Biochemist: The target is a RelE/ParE family toxin from a type II toxin-antitoxin system of Verrucomicrobiota: MIRVLLSERIKKTAGKLPPDVREKASQAIADVGPAFGDPHQHRGLGLRKLARRSYEVRVHLQWRVVFIYDGKTLIAYDVMNHDEVLLWLRGQRK

The starting nanobody is: QVQLVESGGGSVQPGGSLRLSCVVSGYTDSILGYGWFRQVPGKGLEWVSGILLLSGSTYYADSVKGRFTISQDNAKNTVYLQMNSLKPEDTAMYYCAAGQGYFSSRRGYDYWGKGTQVTVSS

Predicted starting complex, target first:
Amino acid sequence: MIRVLLSERIKKTAGKLPPDVREKASQAIADVGPAFGDPHQHRGLGLRKLARRSYEVRVHLQWRVVFIYDGKTLIAYDVMNHDEVLLWLRGQRK
Amino acid sequence: QVQLVESGGGSVQPGGSLRLSCVVSGYTDSILGYGWFRQVPGKGLEWVSGILLLSGSTYYADSVKGRFTISQDNAKNTVYLQMNSLKPEDTAMYYCAAGQGYFSSRRGYDYWGKGTQVTVSS
Repeated sequence: MIRVLLSERIKKTAGKLPPDVREKASQAIADVGPAFGDPHQHRGLGLRKLARRSYEVRVHLQWRVVFIYDGKTLIAYDVMNHDEVLLWLRGQRK
Repeated sequence: QVQLVESGGGSVQPGGSLRLSCVVSGYTDSILGYGWFRQVPGKGLEWVSGILLLSGSTYYADSVKGRFTISQDNAKNTVYLQMNSLKPEDTAMYYCAAGQGYFSSRRGYDYWGKGTQVTVSS
């Protein structure tokens, strides 16, 4: 089981989300720690690797929770739509 | 480290109300949720209620739905359990817990308070 931390960024974003998206994002964050590293549970949660240190969980039609993995801990970084994830990934490659 | 301190327990008659408080001190980014558990002497821990920190979503055991309300005040680092329409069966030691979970499994809770006694008797 991996430990999950909340970023200050996601705490601010959560207050701006539609209530149903916030609920689903919060649930996904709580579920990901026990499931991390088990391919069957990854598929059940919709957990996908985006890059060497980045993962996402789709929590709504257009919303994803983005995680940063540091080799020991997952940081729930932010909630983004699809286009925001793509922009964020490009910034990570700089 | 994280410390949890409960208060607000006491003796009431059936039908009465109590509000439990749980003050959280110390700090960890690893707290995703809070829960309330209770224990009658000689029996196991029973989950009562849970709340997710980020969304504020609340969850209840069937035995307390409609009577108990969990809430949080992040500015005061405090979790509450409002208990209404109390029954003798609600008599127990009540514990506040915090961790990576929010519902019935105590495995999701890393930090525990020492408890506060609630007694409901005529």

Numbering each chain sequentially, how does the nanobody sit?

Structural biologist: Its CDR1 and CDR3 make hydrogen bonds to the backbone of a target strand, while CDR2 lies against the target's helices. These structures and all effects on binding are computed estimates, not measurements.

Biochemist: The first candidate is Y34T/Y59R. Tyr34 has no stable contact, and Tyr59 grazes target Gln27. Would you expect a looser hold?

Structural biologist: No, the predicted hold tightens, and both mutations carry forward. Thr34 stays clear, Arg59 still grazes Gln27, and binder Ser30 leaves target Arg3. The contacts don't explain the gain.

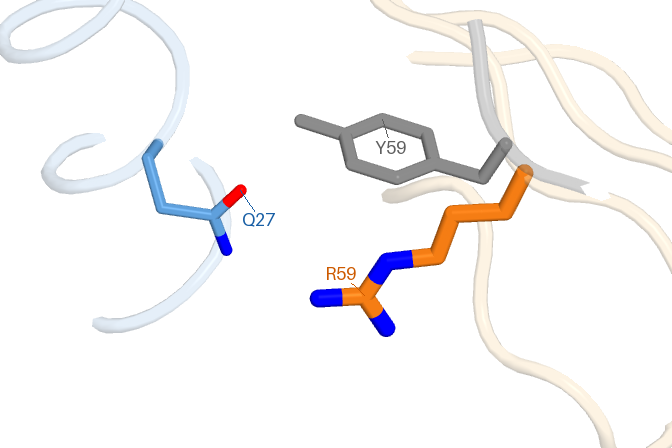
Y59R beside target Gln27, with the old side chain gray, the new orange and the target blue. In every panel, a dashed line is a polar contact in that particular model; some don't hold up in repeat predictions, and the text doesn't count them.

Biochemist: Leu32 rests on target Val4, Leu6 and Ile29, and Leu54 on target Leu6, Lys11 and Ala14. Which way does L32S/L54F shift affinity?

Structural biologist: Sharply downward, the prediction says, with no reliable binding arrangement. Serine probably covers that hydrophobic patch poorly, and phenylalanine may crowd the helices.

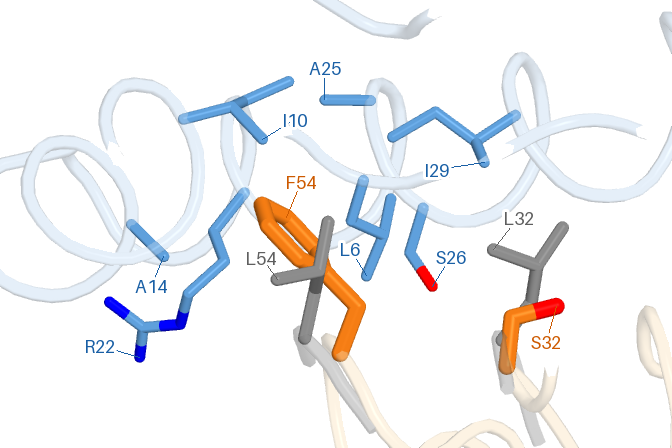
L32S/L54F among target Leu6, Ile10, Ala14, Ser26 and Ile29.

Biochemist: Leu52 contacts target Ser26. Gln100 lies against target Met1, Arg3 and Val4, hydrogen-bonding to Val4's backbone. How would L52D/Q100L compare with the best design so far?

Structural biologist: Expected affinity is much lower, and the placement uncertain. Leucine's side chain cannot make that hydrogen bond, and burying aspartate may be costly.

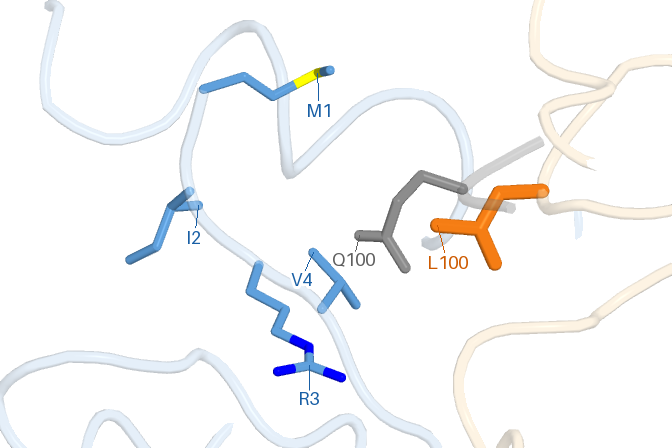
Q100L beside target Met1 through Val4.

Biochemist: Tyr102 hydrogen-bonds to target Gln27, and Asp110 forms a salt bridge with target Arg3. Would you keep Y102F/D110L or drop it?

Structural biologist: Drop it; predicted binding suffers badly. Phe102 meets target Pro34, while Leu110 only brushes Arg3. That packing apparently cannot replace two polar links.

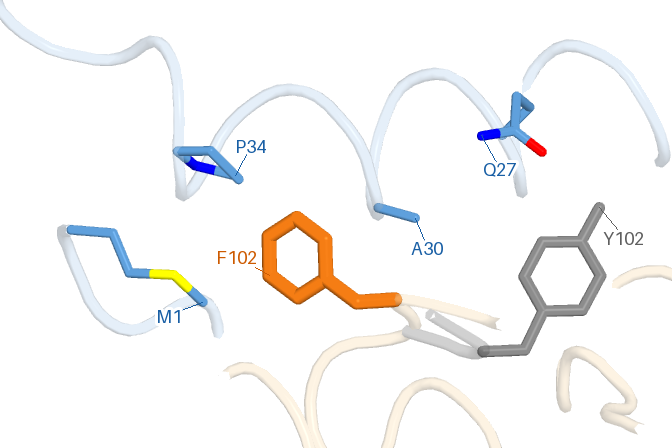
Y102F with target Gln27, Ala30 and Pro34.

Biochemist: Ser55 sits against target Arg22 and hydrogen-bonds to target Glu23 and Ser26. Is S55L/D110I, which also replaces Arg3's partner, harmful or helpful?

Structural biologist: Very harmful, as modelled, with no convincing complex. Neither new side chain can form hydrogen bonds or salt bridges, so either could be responsible.

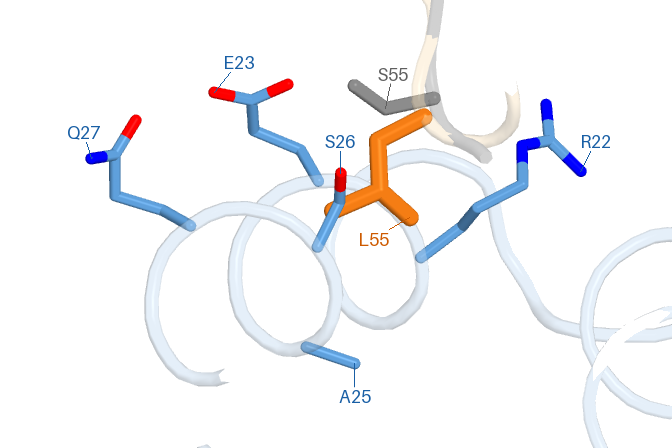
S55L laid onto the earlier design's pose, near target Arg22, Glu23 and Ser26.

Biochemist: Thr28 skims target Lys11, and Tyr102 bonds to target Gln27. Would T28V/Y102N loosen the hold?

Structural biologist: Yes, it is predicted to loosen. Val28 makes no lasting contact, yet Asn102 hydrogen-bonds to target Gln27 and Asp31, and binder Asp29 and Ser30 gain packing. The contacts leave this loss unexplained.

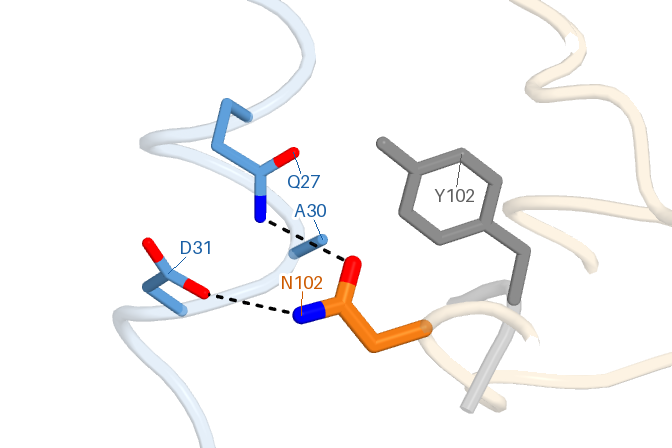
Y102N with target Gln27, Ala30 and Asp31.

Biochemist: Leu32 covers the target's hydrophobic patch, and Ser57 hydrogen-bonds to target Glu23. Where does L32E/S57K send affinity?

Structural biologist: Steeply down in the prediction, with no dependable pose. Lysine could in principle pair with Glu23, so I suspect the charged glutamate among nonpolar side chains.

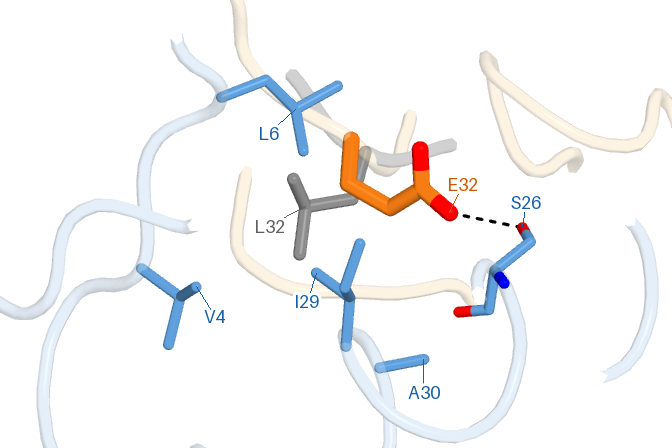
L32E with target Val4, Leu6 and Ile29.

Biochemist: Thr28 and Arg59 only brush target Lys11 and Gln27, respectively. Imagine a version differing only by T28F/R59D. How does it compare?

Structural biologist: Its computed affinity is far lower, and its position unresolved. Such faint contacts offer little explanation, though the charge reversal may matter.

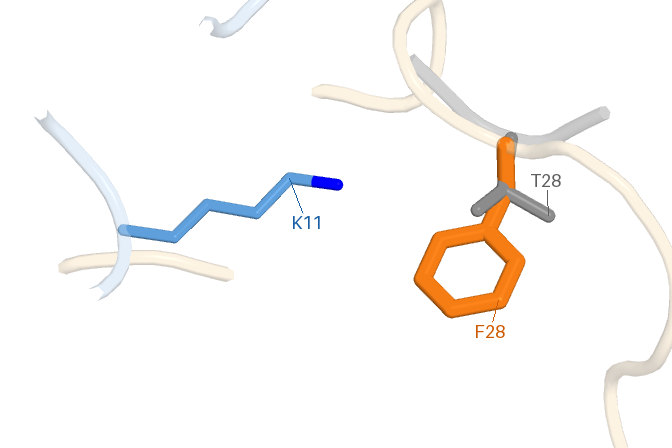
T28F beside target Lys11.

Biochemist: Leu53 grazes target Leu6, and Ser57 bonds to target Glu23. Is L53V/S57L one to keep or drop?

Structural biologist: Keep it; predicted binding improves, making this the best design so far. Val53 has no stable contact, and Leu57 brushes target Glu23 and Gln27. The serine's hydrogen bond seems dispensable, but neither mutation can be credited alone.

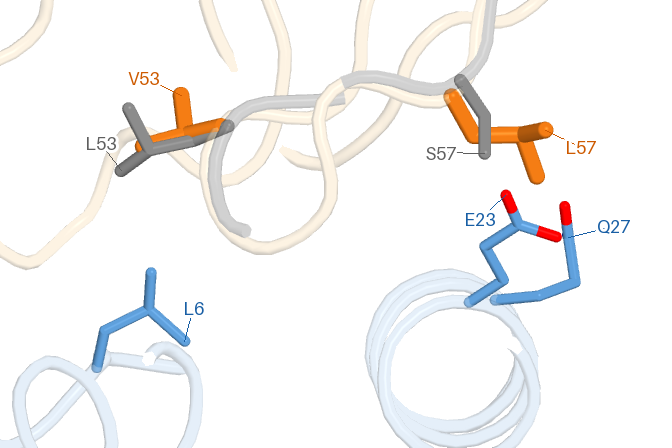
L53V/S57L with target Leu6, Glu23 and Gln27.

Biochemist: Does V53W/L57G, replacing that free valine and lightly touching leucine, help or harm?

Structural biologist: It harms the modelled complex. Trp53 grazes target Leu6, and Gly57 target Glu23. Binder Leu52 and Ser55 gain contacts, but Tyr102 loses its bond to target Gln27. Glycine may also make the loop too flexible.

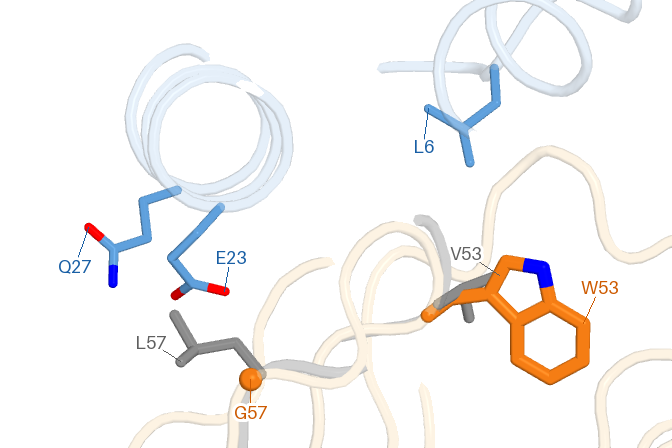
V53W/L57G with target Leu6, Glu23 and Gln27.

Biochemist: Asp29 pairs backbones with target Leu6 and bridges to target Lys11, close to the like-charged Glu8. Leu52 rests on target Ser26. Would D29F/L52I weaken the grip?

Structural biologist: Yes, the predicted grip weakens greatly. Phe29 retains the backbone bond and lies against Glu8, but the salt bridge goes. Ile52 hardly reaches Ser26, which also loses its bond to binder Ser55. These losses probably outweigh any relief from repulsion.

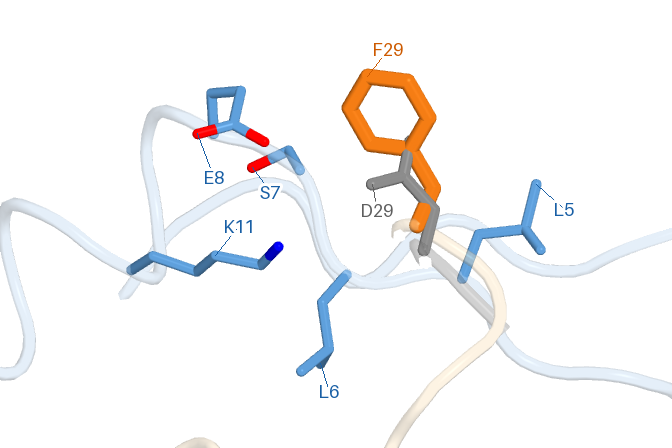
D29F with target Leu6, Glu8 and Lys11.

Biochemist: Leu32 still meets target Val4, Leu6 and Ile29, and Gly108 skims target Met1. Which direction do you predict for L32F/G108A?

Structural biologist: Expected affinity falls steeply, with no trustworthy pose. The ring may fit the patch poorly, or alanine may disturb CDR3.

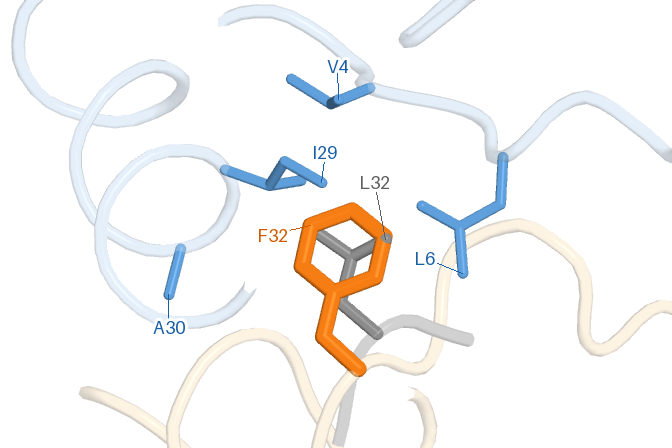
L32F with target Val4, Leu6, Ile29 and Ala30.

Biochemist: Leu54 now nestles among target Ile10, Lys11, Ala14 and Ser26. Ser55 contacts target Arg22 and Glu23 and bonds to Ser26. How would an L54F/S55N version compare?

Structural biologist: Much lower in predicted affinity, without a settled pose. Both candidates containing Phe54 fare badly, suggesting limited room between the helices, though neither isolates it.

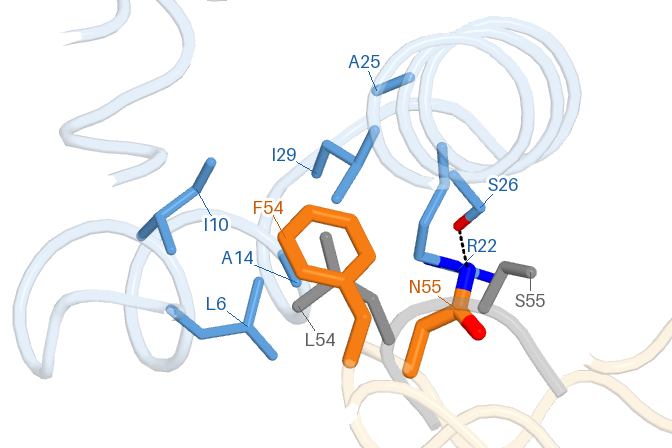
L54F/S55N among target Ile10, Ala14, Arg22 and Ser26.

Biochemist: S55R/G101T replaces the same serine and a glycine grazing target Ala30. Keep or drop?

Structural biologist: Drop it; computed binding is far weaker. Arg55 only brushes target Arg22, Thr101 makes no lasting contact, and binder Leu54 leaves target Lys11. Losing the Ser26 bond and bringing two arginines together are plausible causes.

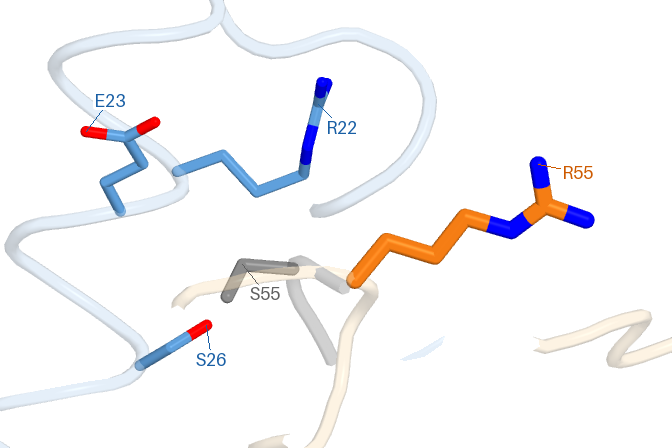
S55R with target Arg22, Glu23 and Ser26.

Biochemist: Ser55 bonds to target Ser26, while Phe103 lightly touches target Met1, Ala30 and Pro34. Is S55P/F103Y helpful or harmful?

Structural biologist: Very harmful in the prediction, which gives no clear placement. Proline lacks serine's hydroxyl and restricts the backbone, so the result fits a preference for serine here.

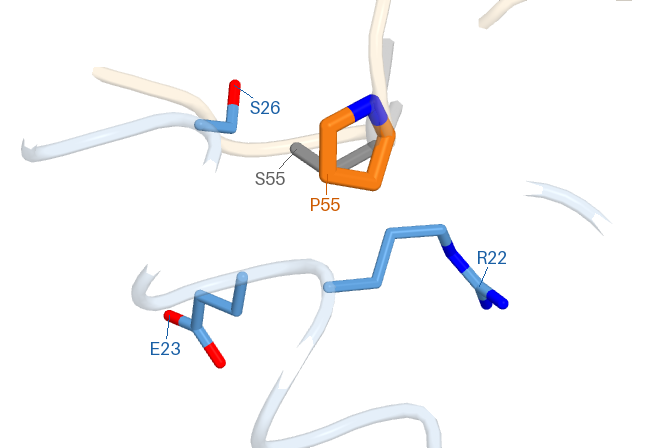
S55P with target Arg22, Glu23 and Ser26.

Biochemist: With Leu32 on the target's hydrophobic patch and Tyr102 bonded to target Gln27, would L32W/Y102F loosen the hold?

Structural biologist: No, the predicted hold is about the same, so the best design so far stands. Trp32 hydrogen-bonds to target Val4's backbone and covers target Leu6, Ile29 and Ala30, perhaps offsetting the bond Phe102 cannot make. Size alone therefore seems not to be the limit at position 32.

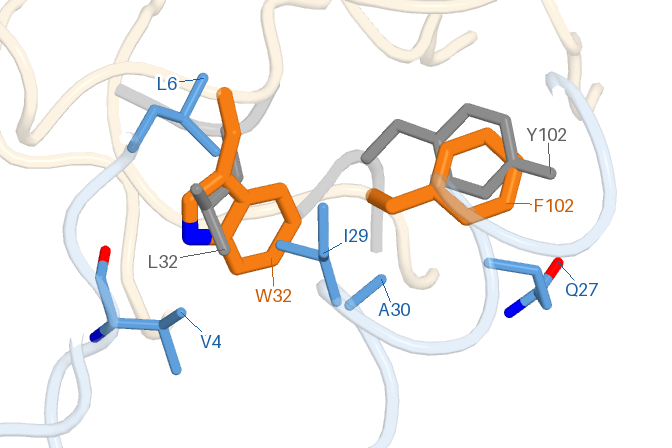
L32W/Y102F with target Val4, Leu6, Gln27, Ile29 and Ala30.

Biochemist: Asp110 pairs with target Arg3, and Tyr111 has no stable contact. Which way does D110P/Y111F move affinity?

Structural biologist: Downward, as computed. Neither new residue engages the target steadily. Every candidate replacing Asp110 loses ground, which suggests the salt bridge matters.

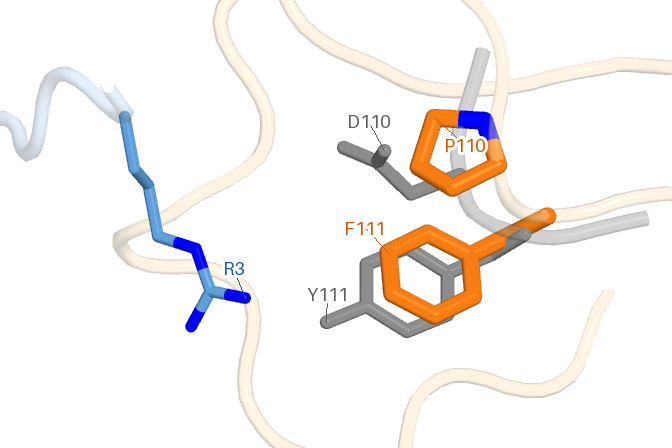
D110P/Y111F with target Arg3.

Biochemist: Phe103 skims target Met1, Ala30 and Pro34, and Gly108 skims that methionine too. How would F103G/G108L compare?

Structural biologist: Predicted affinity is higher, and both mutations are kept. Gly103 makes no lasting contact, Leu108 brushes Met1, and binder Leu57 settles against target Glu23. CDR3 may sit more comfortably, but the contacts explain little.

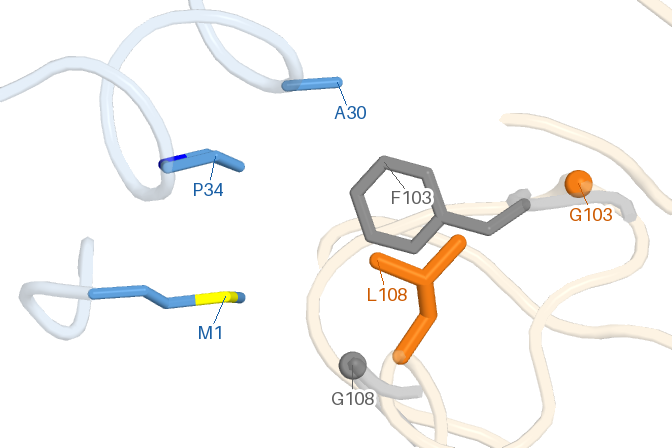
F103G/G108L with target Met1, Ala30 and Pro34.

Biochemist: Leu54 sits between the target's helices, and Gln100 contacts target Met1 and Arg3 while bonding to Val4's backbone. Would you keep L54S/Q100L?

Structural biologist: No; expected binding suffers greatly, and no reliable pose emerges. Serine probably sacrifices packing, and leucine the hydrogen bond.

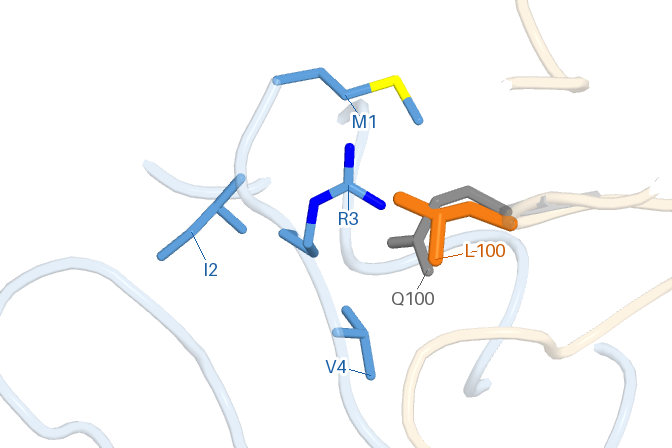
Q100L laid onto the earlier design's pose, beside target Met1 through Val4.

Biochemist: Which design is best overall?

Structural biologist: The one carrying Y34T/L53V/S57L/Y59R/F103G/G108L, with a confidently modelled interface and far better predicted binding than the start: QVQLVESGGGSVQPGGSLRLSCVVSGYTDSILGTGWFRQVPGKGLEWVSGILVLSGLTRYADSVKGRFTISQDNAKNTVYLQMNSLKPEDTAMYYCAAGQGYGSSRRLYDYWGKGTQVTVSS

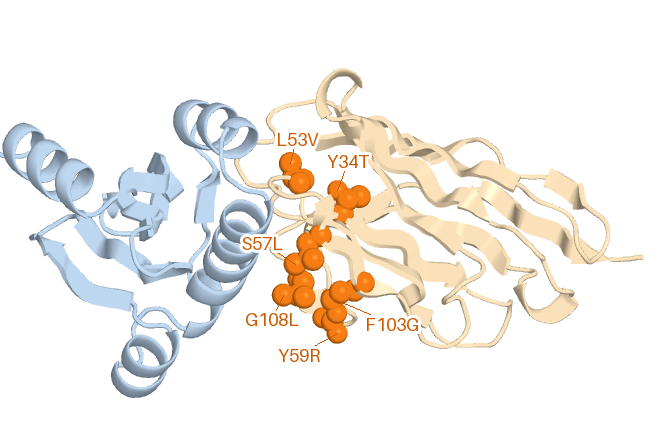
The final complex, with the target pale blue, the binder pale orange and side chains differing from the start as orange spheres.

Biochemist: So what does this target want from a binder?

Structural biologist: The predictions favor a hydrophobic center: leucine, or possibly tryptophan, at binder position 32 over target Val4, Leu6 and Ile29, with binder Leu52 and Leu54 against the helices. Around it, they favor aspartates at 29 and 110 for target Lys11 and Arg3, glutamine at 100 for Val4's backbone, and a small serine at 55 for target Ser26.

They disfavor serine or glutamate at 32, phenylalanine at 32 or 54, and replacing those polar anchors, although paired mutations leave individual blame uncertain. The predicted gains come from changing peripheral positions while preserving this core.